# Fitting a nanobody to a SnoaL-like domain-containing protein

The surface this nanobody covers on its target, a SnoaL-like domain-containing protein, takes in a helix face, largely hydrophobic strand residues and the neighbouring loops.

Target sequence: MTASTLADQYFATWNAADADRRAELIASTWTADATFQDPSFEATGPDELNKLIGAAQQLFPGLSFVRVGNIDEHHGYLRWTWHLKAEGQEPVAGGTDIVILAADGKIQKLIGFHDFAPAH

Starting nanobody: QVQLQESGGGLVQPGGSLRLSCAASGYTTGIVVSNWVRQAPGEGREWVSGIEIFFGLRYYADSVKGRFTIARDNVKNTLYLLMDSLKSDDTAVYYCARTGVGDDGTLEIAYWGQGTQVTVSS

Modelled complex:
Amino acid sequence: MTASTLADQYFATWNAADADRRAELIASTWTADATFQDPSFEATGPDELNKLIGAAQQLFPGLSFVRVGNIDEHHGYLRWTWHLKAEGQEPVAGGTDIVILAADGKIQKLIGFHDFAPAH
Amino acid sequence: QVQLQESGGGLVQPGGSLRLSCAASGYTTGIVVSNWVRQAPGEGREWVSGIEIFFGLRYYADSVKGRFTIARDNVKNTLYLLMDSLKSDDTAVYYCARTGVGDDGTLEIAYWGQGTQVTVSS
């Protein structure tokens, strides 16, 4: 699986409204024991991840997570940048993720950082 | 298991100000929004304000926008509601509440405080 294909599946997961569809995407994208950690939250395994993503969608209706720029890759690590935005609008948040791949090319660990968030 | 305790309510004149506090103790997992909710006499509960966990975005009901400010102190694990320009129809019991993700994936309030009375009267 190419880095571009993996990133497409990852962001499709965050933007998929149907929980069963997200579960399918997670199974094809993440290892069963994978972890997600960012400044505010963490999830271990597919069920926790699906609930996290579903909660984000309910809290940010009309917004999508969109990858911006290139994907950097070396030694089984990926780095990519994303924005949270409505179509045609300025992004309300953005971040950078470090992705650690398993031997089969699935995500074993994702470590996220926020680059900017909405003003209060 | 989390316990929530409100304080700072009282009697105030119209146009006055109050600061409510909500101290949390115990562990909170799966919580995605910290909220204030109020219930006026003889009425249902009305959501007032919230802070979501992902980015710290703050939300306000239209009835309180520009007058109320929600804030959070993560070190003290305390949620605040700063209420300015109070009106008689702000009279209510104010609850802090935590929204979690239910087993079916819907967002629902999982924990409630005991409430603190705010009375705005001349």
């Amino acid at each position: 699986m190419t880095a571009s294909t993996l990133a497409d599946q990852y962001f499709a997961t965050w933007n998929a409204a149907d929980a069963d569809r997200r579960a399918e995407l997670i199974a094809s994208t993440w290892t069963a024991d994978a972890t997600f950690q960012d400044p505010s939250f963490e999830a271990t395994g597919p069920d926790e991840l699906n609930k996290l993503i579903g909660a984000a969608q309910q809290l940010f209706p009309g917004l999508s997570f969109v990858r911006v720029g290139n994907i950097d890759e070396h030694h089984g690590y990926l780095r990519w940048t994303w924005h949270l935005k409505a179509e045609g609008q300025e992004p309300v948040a953005g971040g950078t993720d470090i992705v650690i791949l398993a031997a089969d090319g699935k995500i074993q660990k994702l470590i996220g950082f926020h680059d900017f968030a909405p003003a209060h | 298991q989390v316990q929530l305790q409100e304080s700072g309510g009282g009697l105030v004149q119209p146009g006055g100000s109050l600061r409510l506090s909500c101290a949390a103790s115990g562990y909170t997992t799966g919580i995605v929004v910290s909220n204030w909710v109020r219930q006026a006499p003889g009425e249902g509960r009305e959501w007032v304000s919230g802070i979501e966990i992902f980015f710290g975005l703050r939300y306000y009901a239209d009835s309180v926008k520009g007058r109320f400010t929600i804030a959070r102190d993560n070190v003290k694990n305390t949620l605040y509601l700063l209420m300015d320009s109070l009106k008689s129809d702000d009279t209510a019991v104010y609850y802090c509440a935590r929204t979690g993700v239910g087993d079916d994936g819907t967002l629902e309030i999982a924990y409630w405080g005991q409430g603190t009375q705010v009375t705005v009267s001349s």

Every structure and binding outcome here is predicted, not measured. Residues are numbered sequentially along each chain, not by an antibody scheme. Each round mutates the incumbent, the best design so far.

## Round 1: L57F and Y59R

With L57F and Y59R, does the binder become less sticky toward the target?

No, it is predicted to become stickier. In CDR2, Y59 only grazes target L59 and F60, whereas arginine donates a hydrogen bond to the target's L59 backbone. Binder F57 keeps the leucine's contact with target P118 but leaves F60. Either mutation could be responsible, and both carry forward.

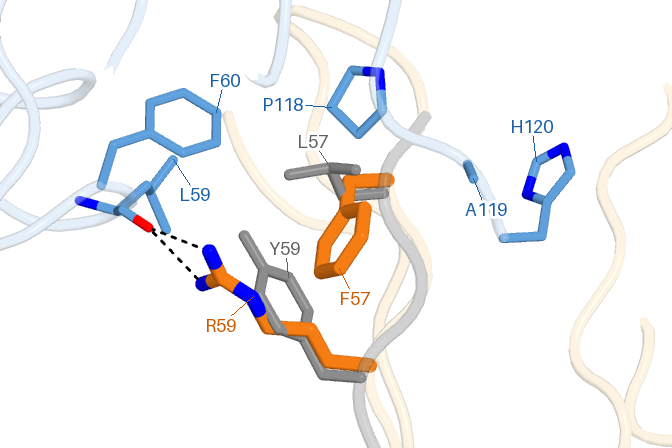
L57F and Y59R beside target L59, F60 and P118, with old side chains gray, new ones orange and target residues blue. Each close-up shows one of several predicted models, with close polar atoms joined by dashes; the text counts only contacts that most of the models share.

## Round 2: V33A, F57I and T106G

Do V33A, F57I and T106G compromise recognition of the target?

Yes, predicted recognition suffers. Shortening V33 in CDR1 removes its contact with target L59, a plausible cost, although binder E52 now reaches that leucine. Binder I57 touches target F60 as well as P118, and position 106 in CDR3 still only skims target Q58. The incumbent stays.

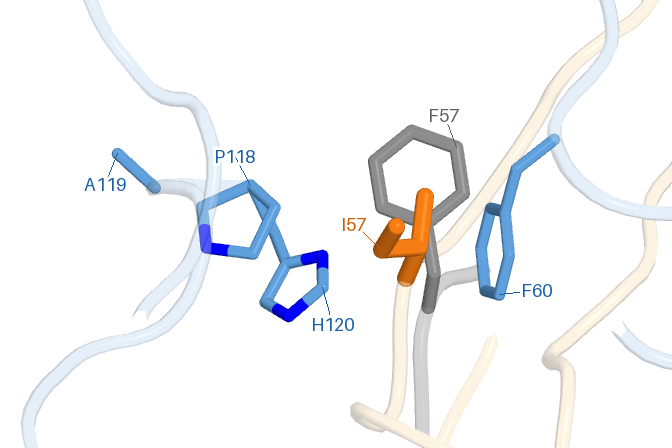
F57I near target F60 and P118.

## Round 3: I53L

Does I53L leave the binder's affinity intact?

Predicted affinity actually increases. Both CDR2 residues rest against target F41 and hydrogen-bond through their backbone to target S40. Nearby, binder F55 gains contact with target F65, while binder F54 loses its backbone bond to S40. Moving the side-chain branch away from the backbone may let the loop settle differently. I53L is kept.

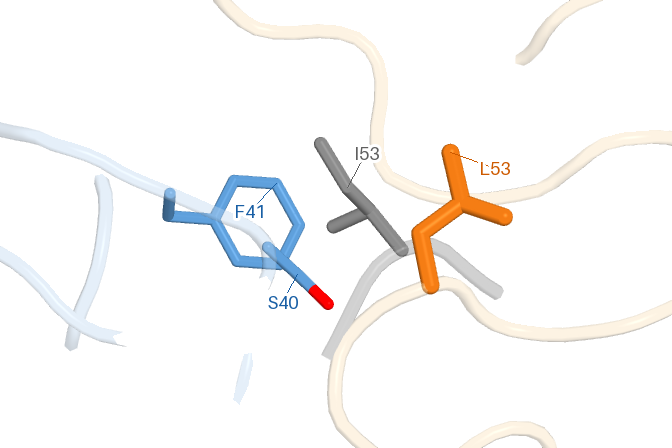
I53L beside target S40 and F41.

## Round 4: V32L

In which direction does V32L push binding?

Downward, by prediction. In CDR1, valine lies against target F41 and L59, while the longer leucine trades L59 for A55. Binder F54 loses target A55 and binder F55 loses target F65, suggesting that the extra bulk displaces CDR2. A new hydrogen bond from binder R58 to the target's H120 backbone does not compensate, and valine stays.

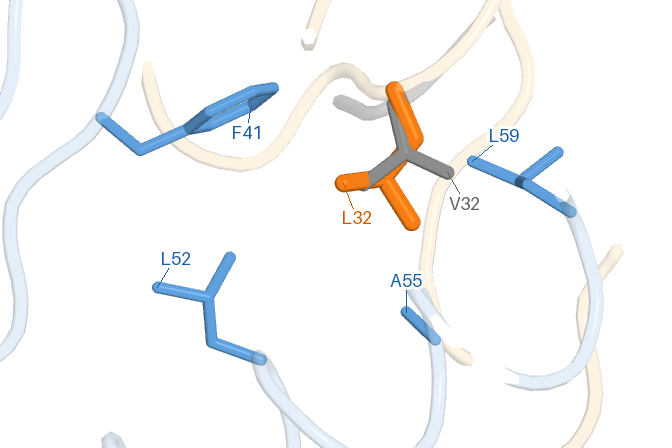
V32L among target F41, L52, A55 and L59.

## Round 5: V32A, L53E and G56A

Imagine a binder that differs from the incumbent only by V32A, L53E and G56A. How does its affinity compare?

It is predicted to be much lower. Binder A32 scarcely reaches target F41 and L59, and binder E53 keeps the backbone bond to target S40 but leaves F41. Binder position 56 loses a faint contact with target H120, and binder F55 loses target F65. Thinner hydrophobic cover over F41 may contribute, despite new helix contacts from binder E52 and V101. The mutations are dropped.

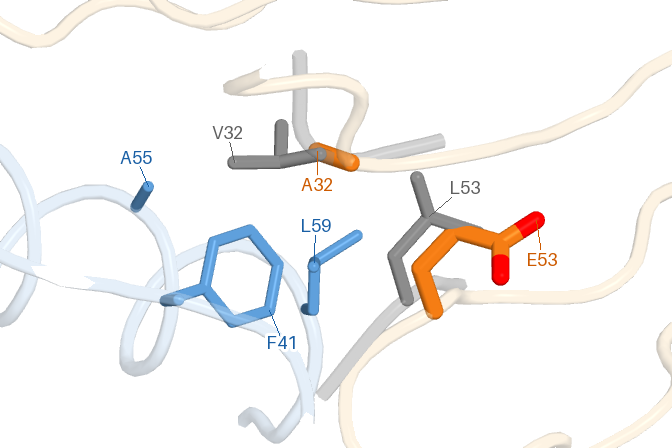
L53E and V32A near target F41, A55 and L59.

## Round 6: E52D, V101I and T106L

What is the effect of E52D, V101I and T106L on binding?

Positive, as computed. In CDR3, V101 hardly reaches target K51 and A55, but the larger isoleucine settles against them. That is the likeliest source of the gain, though it is not tested alone. Binder D52 keeps the glutamate's contact with target F60, and binder L106 remains marginal to target Q58. All three join the incumbent.

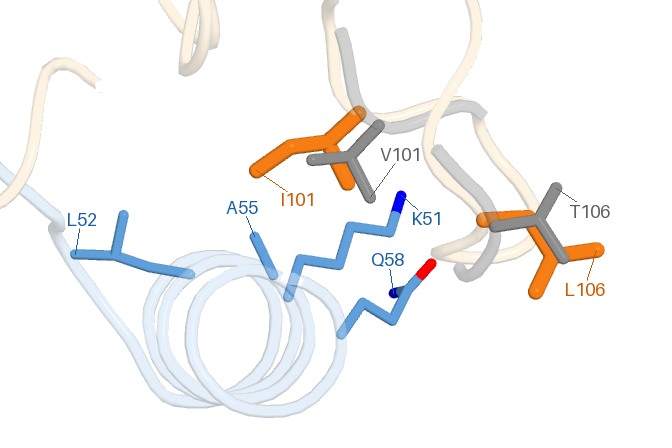
V101I and T106L beside target K51, A55 and Q58.

## Round 7: V32I and R59V

Does the binder become less sticky with V32I and R59V?

Yes, it is predicted to be less sticky. Binder I32 adds target A55 to its contacts with F41 and L59, while binder V59 loses the arginine's hydrogen bond and makes no lasting contact. Crowding at 32, the short side chain at 59, or both could be the cause. Neither is kept.

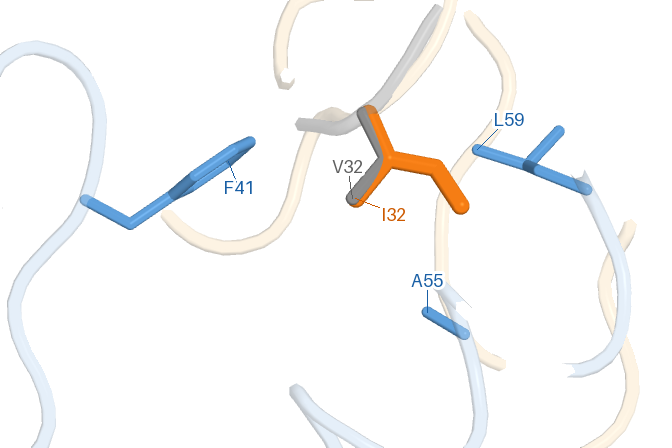
V32I among target F41, A55 and L59.

## Round 8: L53N

Does L53N compromise recognition?

No, predicted recognition is essentially unaffected. Asparagine preserves the backbone bond to target S40 and the contact with target F41. It is polar but branches where leucine does, so shape may matter more here than hydrophobicity. The incumbent keeps L53.

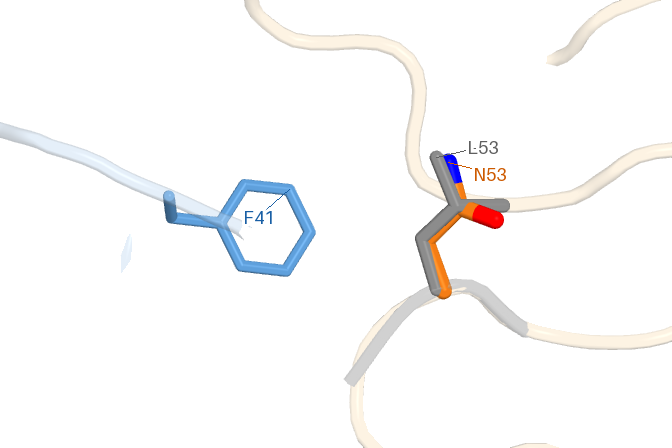
L53N against target F41.

## Round 9: F54L

Does F54L leave affinity intact?

No, predicted affinity drops. This CDR2 ring nestles among target F41, L52, A55, A56, L59 and F60, and leucine no longer reaches L52 or A55. The hydrophobic hollow appears to need the larger, flatter side chain. F54 stays.

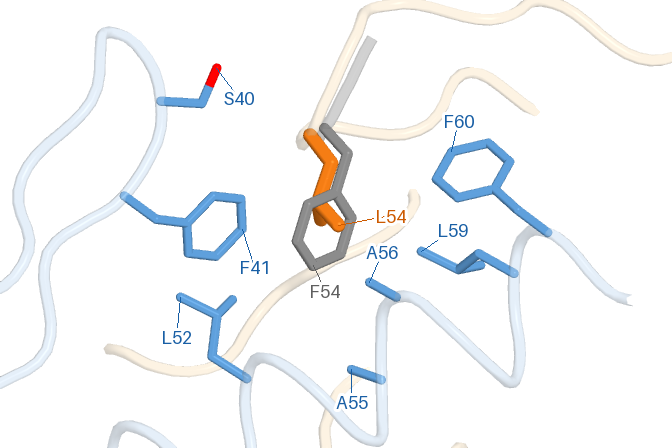
F54L among target F41, L52, A55, A56, L59 and F60.

## Round 10: R58T

Which way does R58T push binding?

Nowhere much: predicted binding stays put. In CDR2, arginine hydrogen-bonds to the backbone of target H120, while threonine simply rests against that residue. H120 ends the target chain, where a bond may be worth little. R58 remains.

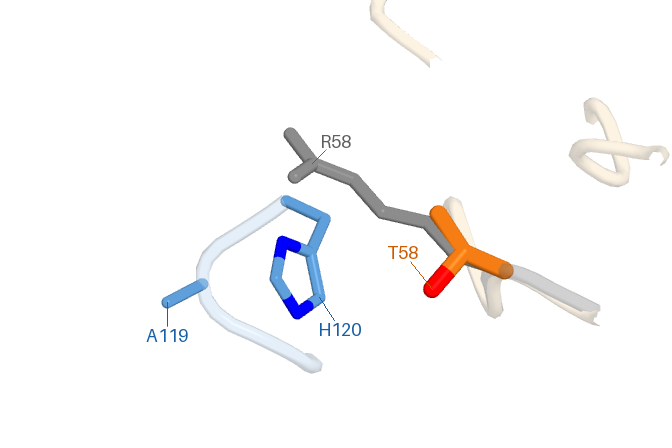
R58T beside target A119 and H120.

## Round 11: R58P, R59Y and A110D

Picture the incumbent with R58P, R59Y and A110D. How does its affinity compare?

It is expected to be lower. Replacing the binder's arginines removes their bonds to the backbone of target H120 and L59. Proline has no stable contact, and tyrosine only brushes target L59 and F60. Position 110 in CDR3 stays off the interface. Proline might also strain CDR2, but these effects cannot be separated. The incumbent stands.

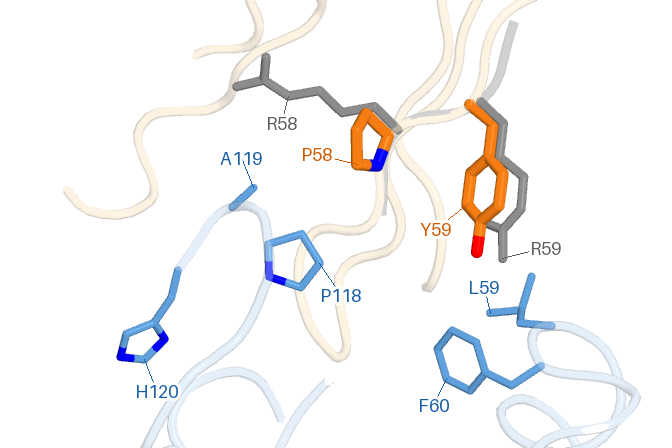
R59Y and R58P near target L59, F60 and H120.

## Round 12: D52A and G56R

In brief, what is the effect of D52A and G56R on binding?

Strongly negative, by prediction. Binder A52 loses the aspartate's contact with target F60, and binder F55 exchanges target F65 for A117. Binder R56, like the glycine, has no settled target contact. Aspartate and glycine often support tight turns, so either mutation may distort the CDR2 tip. Both are discarded.

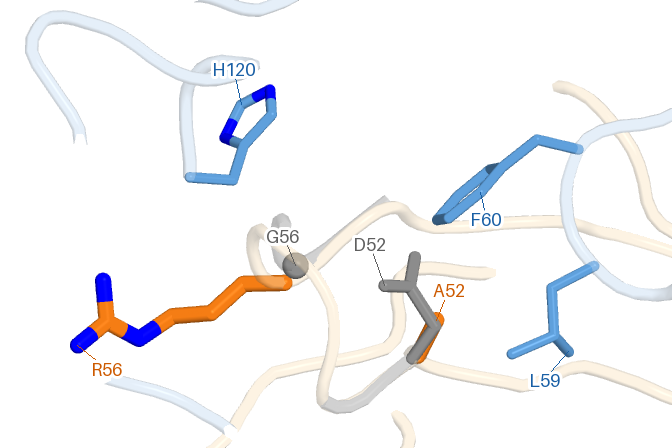
D52A and G56R near target L59, F60 and H120.

## Round 13: L106R

With L106R, does the binder become less sticky?

No, it is modelled as about equally sticky. Leucine and arginine alike only skim target Q58, which suggests that this CDR3 side chain is peripheral enough to be greasy or charged. L106 stays.

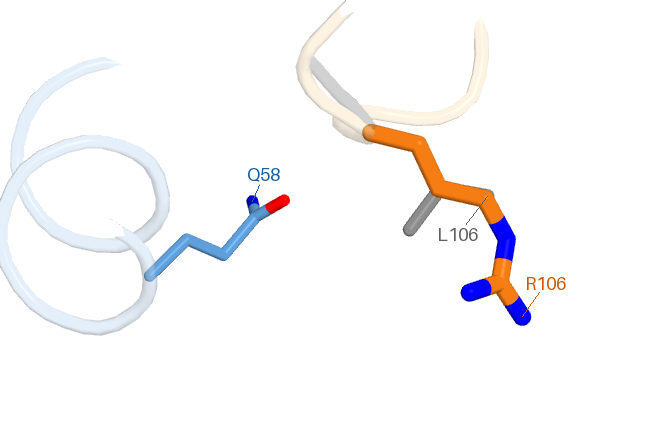
L106R beside target Q58.

## Round 14: I31N, R59N and I101S

Do I31N, R59N and I101S compromise recognition?

Yes, predicted recognition is severely compromised. In the incumbent, I31 grazes target F41, R59 bonds to the target's L59 backbone, and I101 covers target K51 and A55. Small polar replacements may forfeit these interactions, but the variant cannot be placed reliably on the target, so its contacts are unknown. None carries forward.

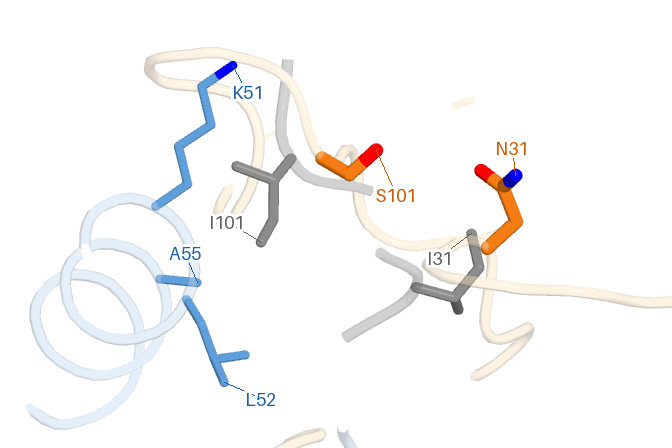
I101S and I31N, laid onto the incumbent's pose, with target K51, L52 and A55.

## Round 15: R59Y and G100V

Do R59Y and G100V leave affinity intact?

Yes, computed affinity is about the same. Binder Y59 swaps the hydrogen bond for light contact with target L59 and F60, and position 100 in CDR3 stays off the interface. Unless valine compensates indirectly, the arginine's bond is dispensable when tyrosine takes its place. The incumbent is unchanged.

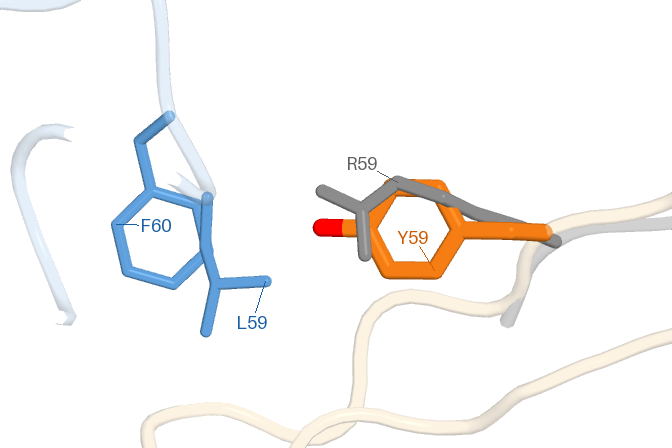
R59Y beside target L59 and F60.

## Round 16: V33I, G102D and L107F

In which direction do V33I, G102D and L107F push binding?

Sharply downward, by prediction. In CDR3, F107 still lies on target A55, Q58 and L59 but loses the leucine's backbone bond to Q58. Binder I33 keeps contact with target L59 while binder V32 loses it. Binder D102, like glycine, only grazes target K51 despite their opposite charges. Added bulk around target L59 may be to blame, and all three are dropped.

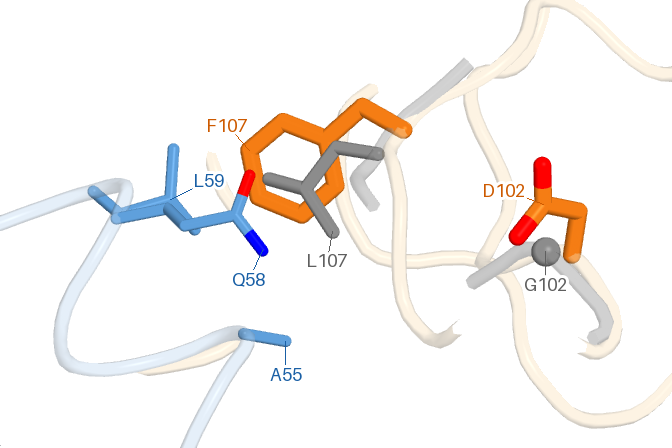
L107F and G102D with target A55, Q58 and L59.

## The resulting design

The best design is the incumbent from round 6, carrying E52D, I53L, L57F, Y59R, V101I and T106L. It is predicted to bind far better than the starting nanobody, with a confidently modelled interface.

Final sequence: QVQLQESGGGLVQPGGSLRLSCAASGYTTGIVVSNWVRQAPGEGREWVSGIDLFFGFRRYADSVKGRFTIARDNVKNTLYLLMDSLKSDDTAVYYCARTGIGDDGLLEIAYWGQGTQVTVSS

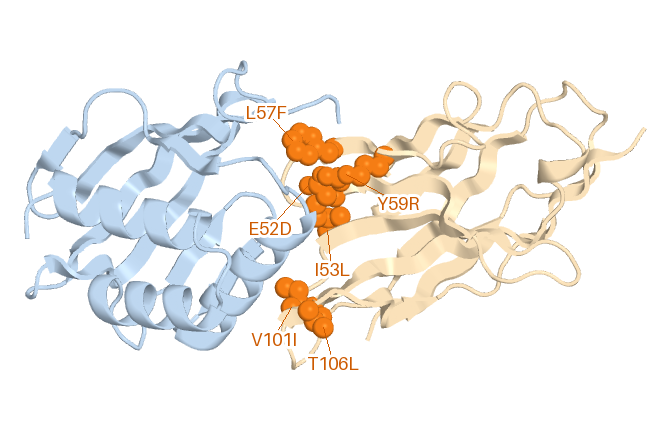
The whole final complex, with the target pale blue, the binder pale orange and side chains that differ from the start as orange spheres.

## What does this target want from a binder?

The predictions favor an aromatic CDR2. Binder F54 fills the hollow between target F41 and the helix, where leucine does less well. Binder F55, never mutated, meets target F60, F65, W82, L84, A93 and H114, and binder F57 ends up against target F60, L84, V92 and P118. Leucine or asparagine suits binder position 53, whose backbone bonds to target S40.

Along the target helix, they favor closely sized aliphatic side chains: binder V32 and V33 on target L59, binder I101 on target K51 and A55, and binder L107 on target A55, Q58 and L59. The CDR3 backbone adds hydrogen bonds to target K51 and Q58. There is more freedom at binder positions 58 and 106, and apparently room for arginine or tyrosine at 59.

The predictions argue against shrinking binder F54 or lengthening V32 to leucine. On the less direct evidence of combined mutations, they also discourage replacing binder G56, cutting back positions 32, 33, 52 or 101, and adding bulk at 33 and 107.